The starting design is a 93-residue minibinder that rests its strands and a connecting loop against peptide deformylase from Actinomycetes.

Target sequence: MGLAAPQVGVELRIAVIEDPAPVPEEVRLARGRVPQPFRVLVNPAYEPVGGARAAFFEGCLSVPGWQAVVARPAEVRLTGQDEHGHALDEVFTGWPARIVQHETDHLDGVLYLDRAESRSLSSNQAVTERWAQPTPEEAARALGFELP

Starting binder sequence: GNYTINVVRGRYGGYRVVLLPVFDEDDDEGEVEIIVFLRPEDYDDYAFFDYEHMVVKIKSKKLWEKLKKLFENADDDDSDVVKEIMEIVEKNQ

Modelled complex:
């Protein structure tokens, strides 16, 4: 199931985000992951803030069964509107920033794989069995890619 | 046409569902587009936080009025209303 451009008569770009962060505290802290309440983003755009980057495994429903490591700005400024048309202008950091970038990219036809370290591509089973650490340093060493 | 974004969330068929309607109140034919976002309820993945989505266009004066009342009267998180709307959506794809 996916978006087909000829079937969408609306030019409005809409994403939804929600993250109850159901992971252990160690993982939450290592990833900068805090609960993200349900939100609607209309016509979102983001820009990096500062120069810090972080890399983590990502996956997506459009590529079932696989994950890969994606380096992204650690902090972004999001602009757009909420579902009521009120302007959004907000700085996100950590995992919330990663979510915003991931979801906004989807609206532009960009998948996480377009930005990922190709050497990091791993099945969900491999991630669970070998790359379960809170951060991807072990995977980078073992699979031969660099981290930011 | 005019748009109104009303959001109803709930659970249906093993999915977490978000429904965003776009009603055209100026259209005599009763057109509504419903953007359906779906995520499996038990999707437990390191980095999956996507919804898949589809858009369903319904042209029916009767269904337009029914759907508008359902969205207007729903709670923000209302699986019973989501079920009723999804059954309409499935019949009109």
């Amino acid at each position: 199931m996916g978006l087909a451009a000829p079937q969408v008569g609306v030019e409005l770009r809409i994403a939804v985000i929600e993250d109850p962060a159901p992971v252990p505290e160690e993982v939450r802290l290592a990833r900068g992951r805090v609960p993200q309440p349900f939100r609607v983003l209309v016509n979102p755009a983001y820009e990096p803030v500062g120069g810090a980057r972080a890399a983590f495994f990502e996956g997506c429903l459009s590529v079932p069964g696989w994950q890969a490591v994606v380096a992204r700005p650690a902090e972004v400024r999001l602009t757009g509107q909420d579902e009521h048309g009120h302007a959004l202008d907000e700085v996100f950091t950590g995992w919330p920033a990663r979510i915003v970038q991931h979801e906004t990219d989807h609206l532009d036809g960009v998948l996480y794989l377009d930005r990922a370290e190709s050497r990091s591509l791993s099945s969900n089973q491999a991630v669970t069995e070998r790359w379960a650490q809170p951060t991807p340093e072990e995977a980078a060493r073992a699979l031969g890619f660099e981290l930011p | 046409g005019n748009y109104t974004i009303n959001v109803v969330r709930g659970r249906y068929g093993g999915y977490r569902v978000v429904l965003l309607p776009v009603f055209d109140e100026d259209d005599d034919e009763g057109e509504v587009e419903i953007i359906v976002f779906l995520r499996p309820e038990d999707y437990d993945d390191y980095a999956f936080f996507d919804y898949e989505h589809m858009v369903v266009k319904i042209k029916s004066k009767k269904l337009w009025e029914k759907l508008k009342k359902l969205f207007e009267n729903a709670d923000d998180d209302d699986s019973d209303v989501v079920k009723e709307i999804m059954e309409i959506v499935e019949k009109n794809q």

All structures and binding effects described here are computed, and experiments might show something different.

The binder's strands cover a largely nonpolar surface: Val7, Arg9 and Val18 meet target Phe38, while Leu20 and Phe37 lie against target Ile14. In the loop, binder Tyr51 hydrogen-bonds to target Glu18, and binder Asp50 sits by target Cys60, Leu61 and His106, near the like charge of Glu103. Each design is compared with the incumbent, the best so far.

The first design, with tryptophan in place of Tyr43, is predicted to be neutral. The loop tyrosine rests on target Leu61, whereas tryptophan finds no lasting partner and the binder shifts. That contact seems dispensable.

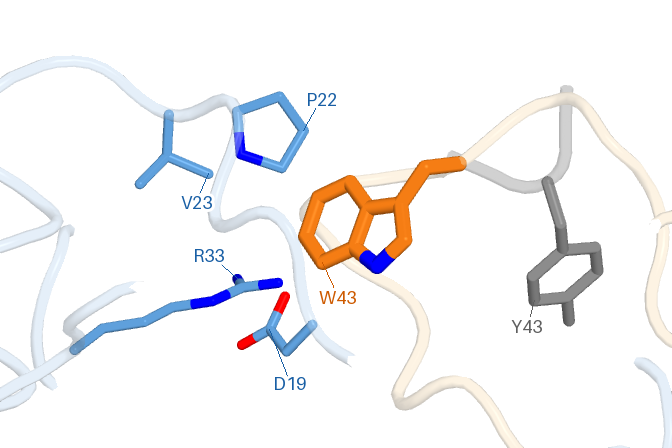
Tryptophan (orange) in place of Tyr43 (gray, overlaid on the new pose), with target Asp19, Pro22, Val23 and Arg33 (blue). The close-ups each come from a single predicted structure, whose polar contacts are dashed; only those that persist from model to model count as bonds in the text.

Serine in place of Asp50, with lysine in place of Glu52, leaves predicted binding about the same. Serine gives up a hydrogen bond to target His106 but removes the like charge beside Glu103, effects that may cancel. On the fourth strand, lysine keeps the contact with target Leu61.

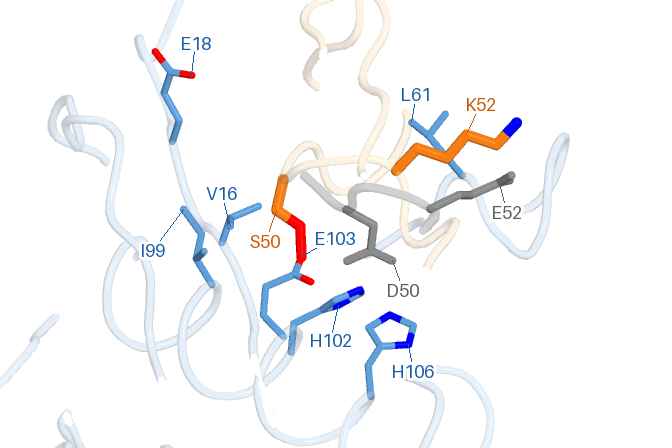
Serine and lysine in place of Asp50 and Glu52, with target Leu61, Glu103 and His106.

Threonine in place of Met54 is expected neither to help nor to hurt. This fourth-strand position trades target Met1 for contact with Leu3 and a hydrogen bond to the Ala4 backbone, apparently an even exchange.

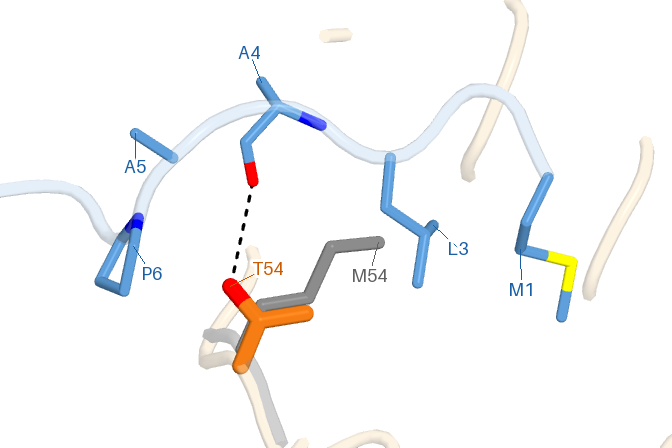
Threonine in place of Met54, with target Met1, Leu3 and Ala4.

Glutamate in place of Arg39 brings a predicted loss. The third-strand arginine grazes target Glu18 and Leu61, while glutamate holds neither. Placing a negative charge near Glu18 may be the cost.

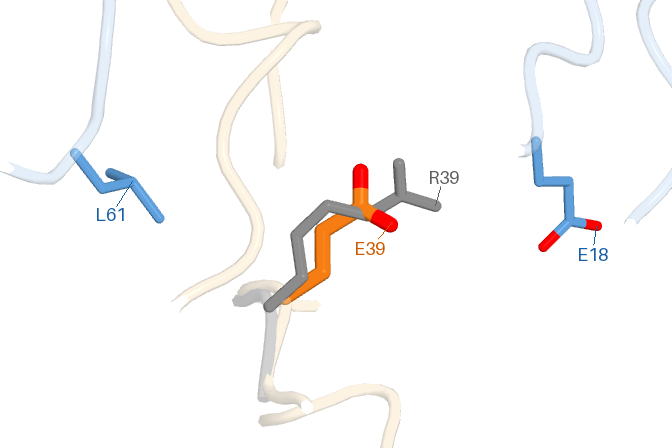
Glutamate in place of Arg39, with target Glu18 and Leu61.

With arginine in place of His53, the design is predicted to bind better. The fourth-strand histidine has no consistent partner, but arginine hydrogen-bonds to the backbone of target Leu12 and Ile14, probably thanks to its longer reach. As the binder resettles, its Tyr46 also engages target Val23 and Arg33. This design becomes the incumbent.

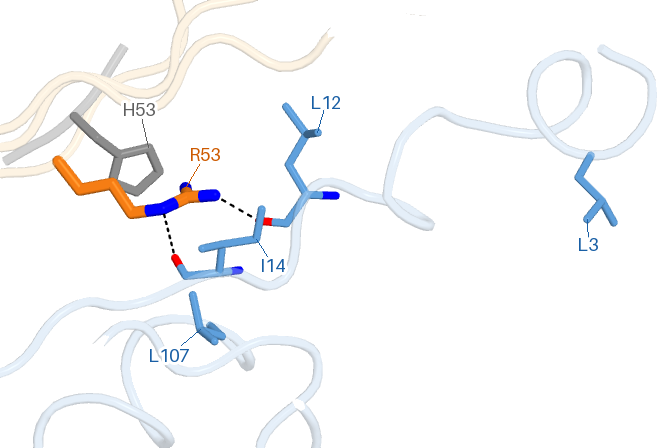
Arginine in place of His53, with target Leu12 and Ile14.

Threonine in place of Ile35, together with glutamine in place of Tyr51, gives a large predicted loss. In the incumbent, the isoleucine lies against target Ile14, and the tyrosine covers target Val16 while bonding to Glu18. The variant cannot be placed reliably. Lost nonpolar surface is a plausible cause, though neither substitution can be singled out.

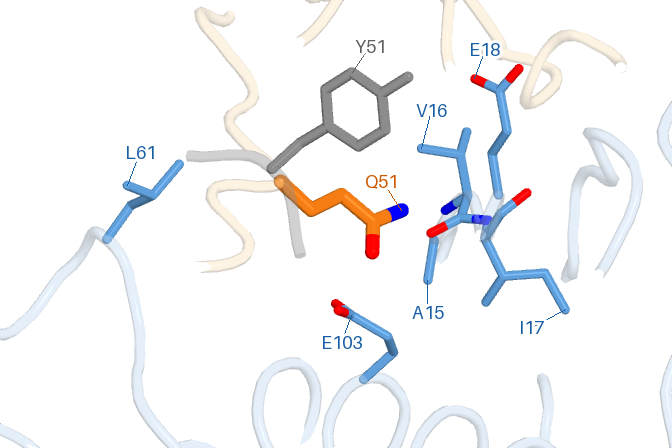
Glutamine in place of Tyr51, overlaid on the earlier pose, with target Val16 and Glu18.

Glutamate in place of Ile35 is predicted to destabilize the complex severely. Again no trustworthy arrangement emerges. This single substitution suggests that the third strand needs a nonpolar group against target Ile14, where a carboxylate would shed water without compensation.

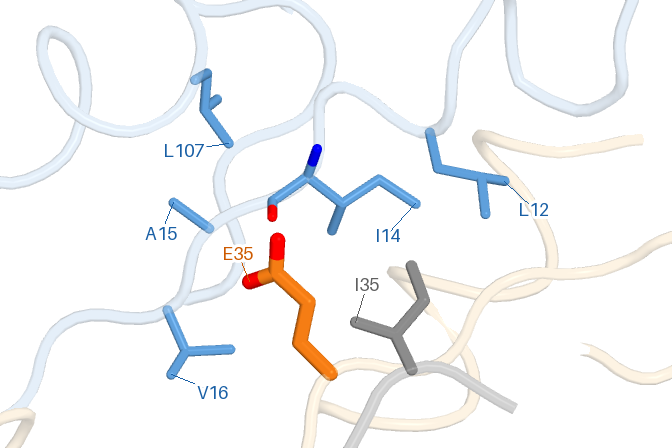
Glutamate in place of Ile35, overlaid on the earlier pose, with target Leu12, Ile14 and Val16.

Leucine in place of Asp26 and arginine in place of Phe49 together make little predicted difference. Both sit in loops. Leucine picks up target Val8, while arginine, replacing a ring that skims target Glu18 and Glu103, approaches the like charge of Arg33. Added packing may offset repulsion.

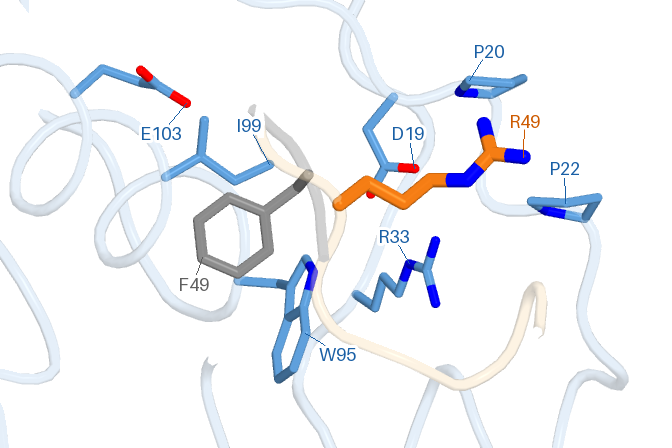
Arginine in place of Phe49, with target Asp19, Arg33 and Ile99.

Tyrosine in place of Phe48, with glutamate in place of Asp50, is expected to hurt. The ring's faint contact moves from target Gly59 to Arg33 and Trp95. Glutamate adds hydrogen bonds to target His102 and His106 but remains near Glu103. Binder Tyr46 leaves target Val23 and Arg33 for Val127, so loop rearrangement may outweigh the new bonds.

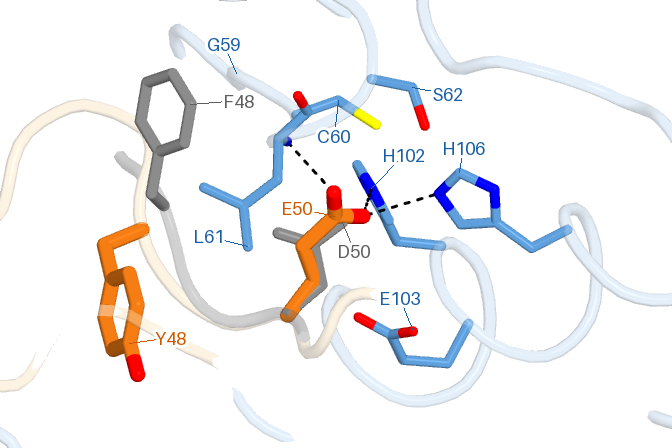
Tyrosine and glutamate in place of Phe48 and Asp50, with target His102, Glu103 and His106.

Phenylalanine in place of Asp27 is predicted to be neutral. Neither side chain keeps hold of the target from this loop position, so the ring presumably has nothing to cover.

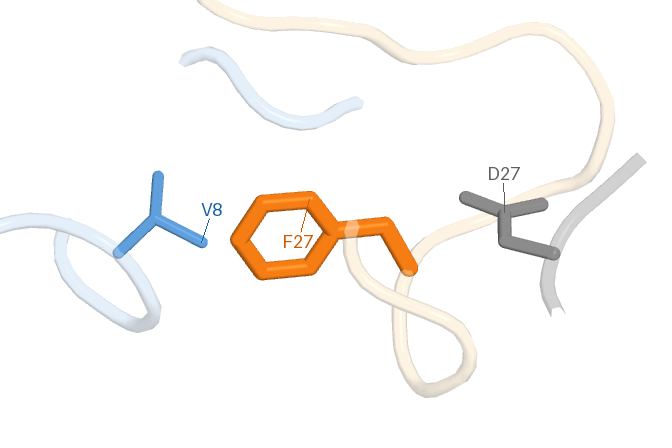
Phenylalanine in place of Asp27, old binder overlaid on the new pose, with target Val8.

Asparagine in place of Asp50 is predicted to be strongly deleterious. Locally it looks attractive, removing the charge near target Glu103 and bonding to the backbone of Cys60 and Leu61. However, the binder shifts, and despite other new contacts, its Ile35, Phe37 and Pro40 lose target Ile14, Ala15 and Leu61, respectively. The cost may lie in that lost packing.

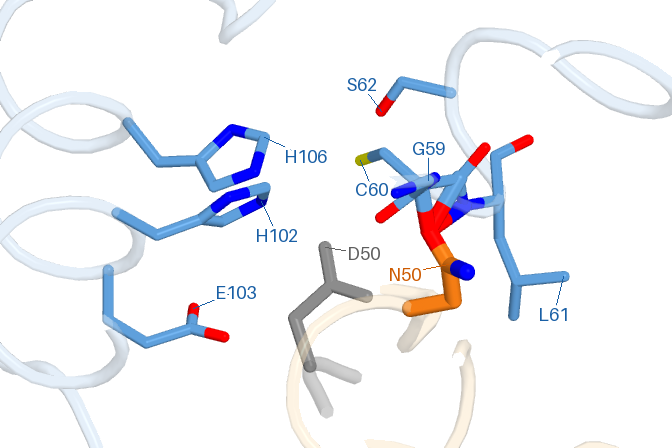
Asparagine in place of Asp50, with target Cys60, Leu61 and Glu103.

With lysine in place of Leu20 and histidine in place of Asp45, the design is predicted to bind far worse. The second-strand leucine touches target Val40, whereas lysine lies against Ile14. In the loop, histidine loses a glancing contact with target Gln67. Charge on the nonpolar patch is a likely liability, but the two effects are not separated.

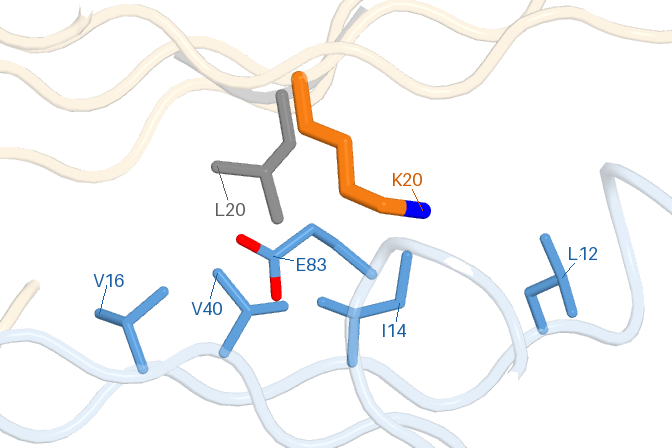
Lysine in place of Leu20, with target Ile14 and Val40.

Glutamate in place of Val22 is expected to hurt greatly. The second-strand valine leans on target Val8, and glutamate loses that contact, probably because a charged group is better off in water.

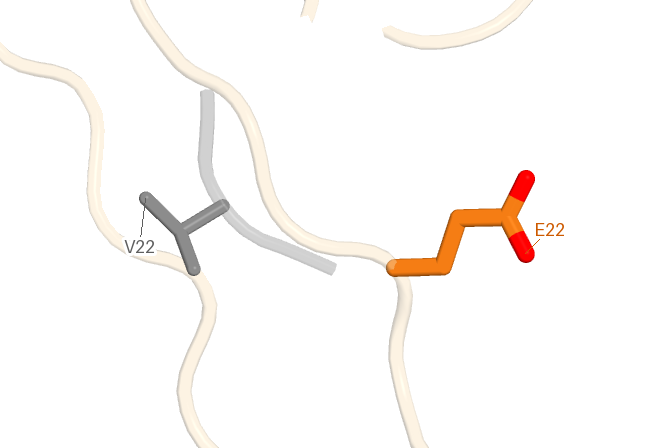
Glutamate in place of Val22, old binder overlaid on the new pose.

Tryptophan in place of Arg9 produces a large predicted loss. Both side chains reach target Phe38 from the first strand. The binder moves and its Tyr46 loses a backbone hydrogen bond to target Arg33, but a neutral design loses that bond too, so the contacts leave this result unexplained.

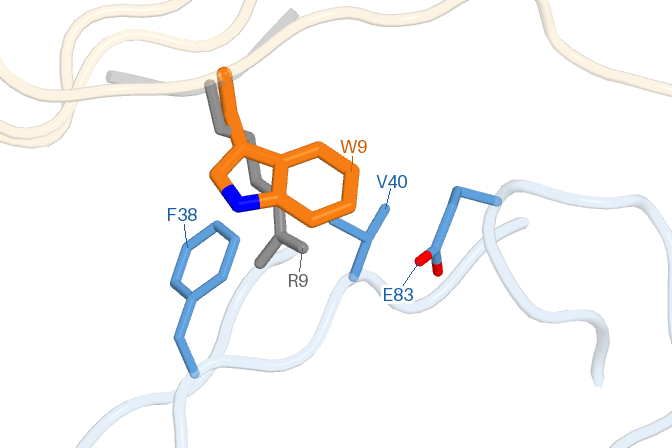
Tryptophan in place of Arg9, old binder overlaid on the new pose, with target Phe38, Val40 and Glu83.

Proline in place of Phe49 yields a large predicted gain. Where phenylalanine only brushes target Glu18 and Glu103, proline settles against Asp19 and Ile99. Its ring restricts the backbone and may hold the loop in a fitting shape. In the shifted pose, binder Ile5 also forms a backbone hydrogen bond with target Glu83. Pro49 joins Arg53 in the incumbent.

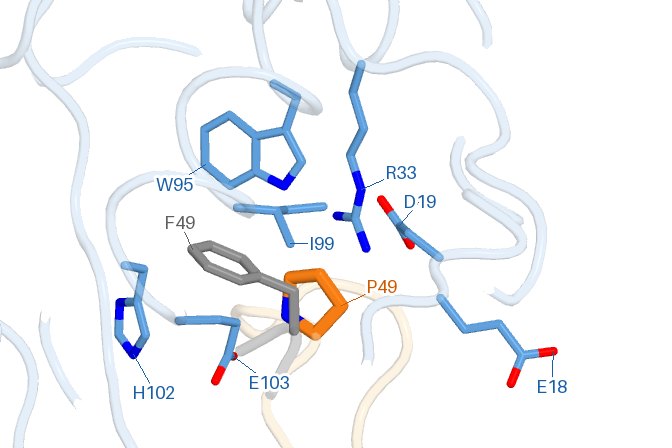
Proline in place of Phe49, with target Asp19 and Ile99.

Valines in place of both Leu20 and Pro21 are predicted to be beneficial. Position 20, facing target Ile14 in the incumbent, keeps that contact, and position 21 stays unengaged. Valine favors strands and proline disrupts them, so the pair may regularize the second strand. The first strand gains target Leu12 and Val40 while giving up His84, Gly85 and the Glu83 backbone bond. Both substitutions carry forward.

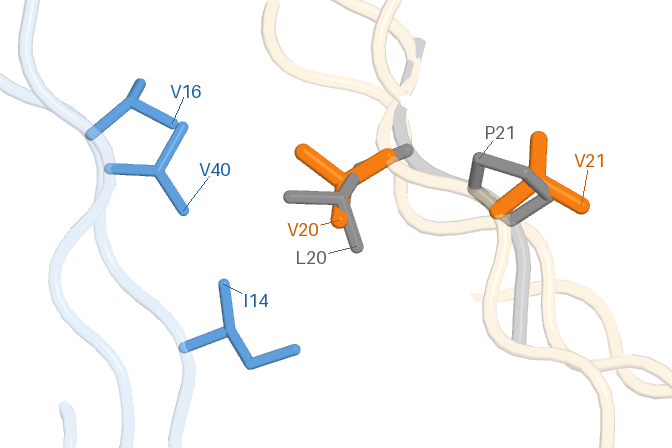
Valines in place of Leu20 and Pro21, with target Ile14, Val16 and Val40.

Alanine in place of Val18 leaves predicted binding essentially unchanged. It still reaches target Phe38 from the second strand, suggesting that a methyl group suffices here.

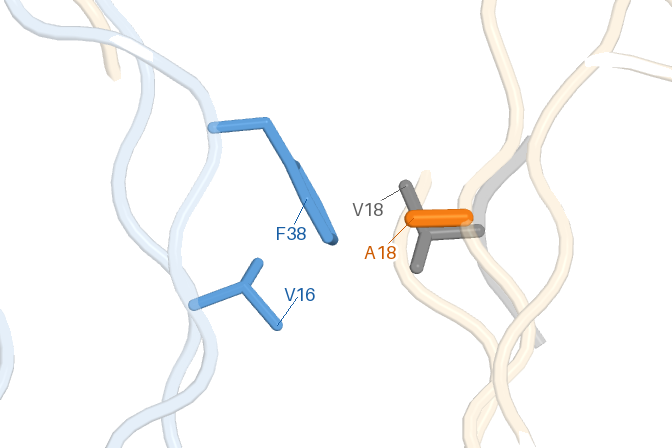
Alanine in place of Val18, with target Val16 and Phe38.

Methionine in place of Phe37 is predicted to destabilize the complex. The third-strand ring spans target Ala15 and Val16, while methionine retains only Val16. New polar contacts elsewhere, including a salt bridge from binder Arg9 to target Glu18, apparently cannot replace the broad, rigid ring.

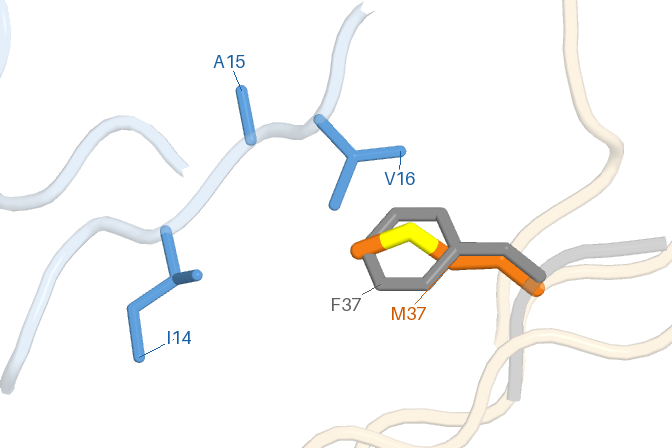
Methionine in place of Phe37, with target Ile14, Ala15 and Val16.

The best design overall carries Val20, Val21, Pro49 and Arg53. Its interface is modelled with confidence, and it is predicted to bind far better than the start.

Final binder sequence: GNYTINVVRGRYGGYRVVLVVVFDEDDDEGEVEIIVFLRPEDYDDYAFPDYERMVVKIKSKKLWEKLKKLFENADDDDSDVVKEIMEIVEKNQ

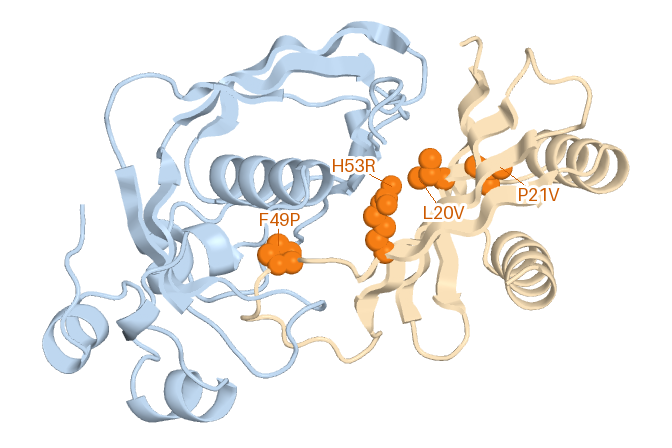
The final complex, with the target pale blue, the binder pale orange and the substituted side chains as orange spheres.

The predictions favor a binder with a nonpolar strand face: aliphatic side chains at positions 20 and 35 against target Ile14, valine at 22, and phenylalanine at 37 over target Ala15 and Val16. Around target Phe38, binder position 18 can be small, while 9 prefers arginine to tryptophan. Arginine is also favored at binder positions 39 and 53, although the backbone bonds first made by Arg53 do not persist in the final model.

In the loop, the predictions favor proline at 49. Beside it, binder Phe48 nestles among target Trp95, Arg98, Ile99 and His102, and binder Tyr51 engages target Val16 and Glu18. Binder Asp50 is worth keeping despite its acidic neighbor, since no design that replaces it does better. The things to avoid are charge on the nonpolar patch, glutamate at 39, asparagine at 50, and new hydrogen bonds that come at the expense of existing packing.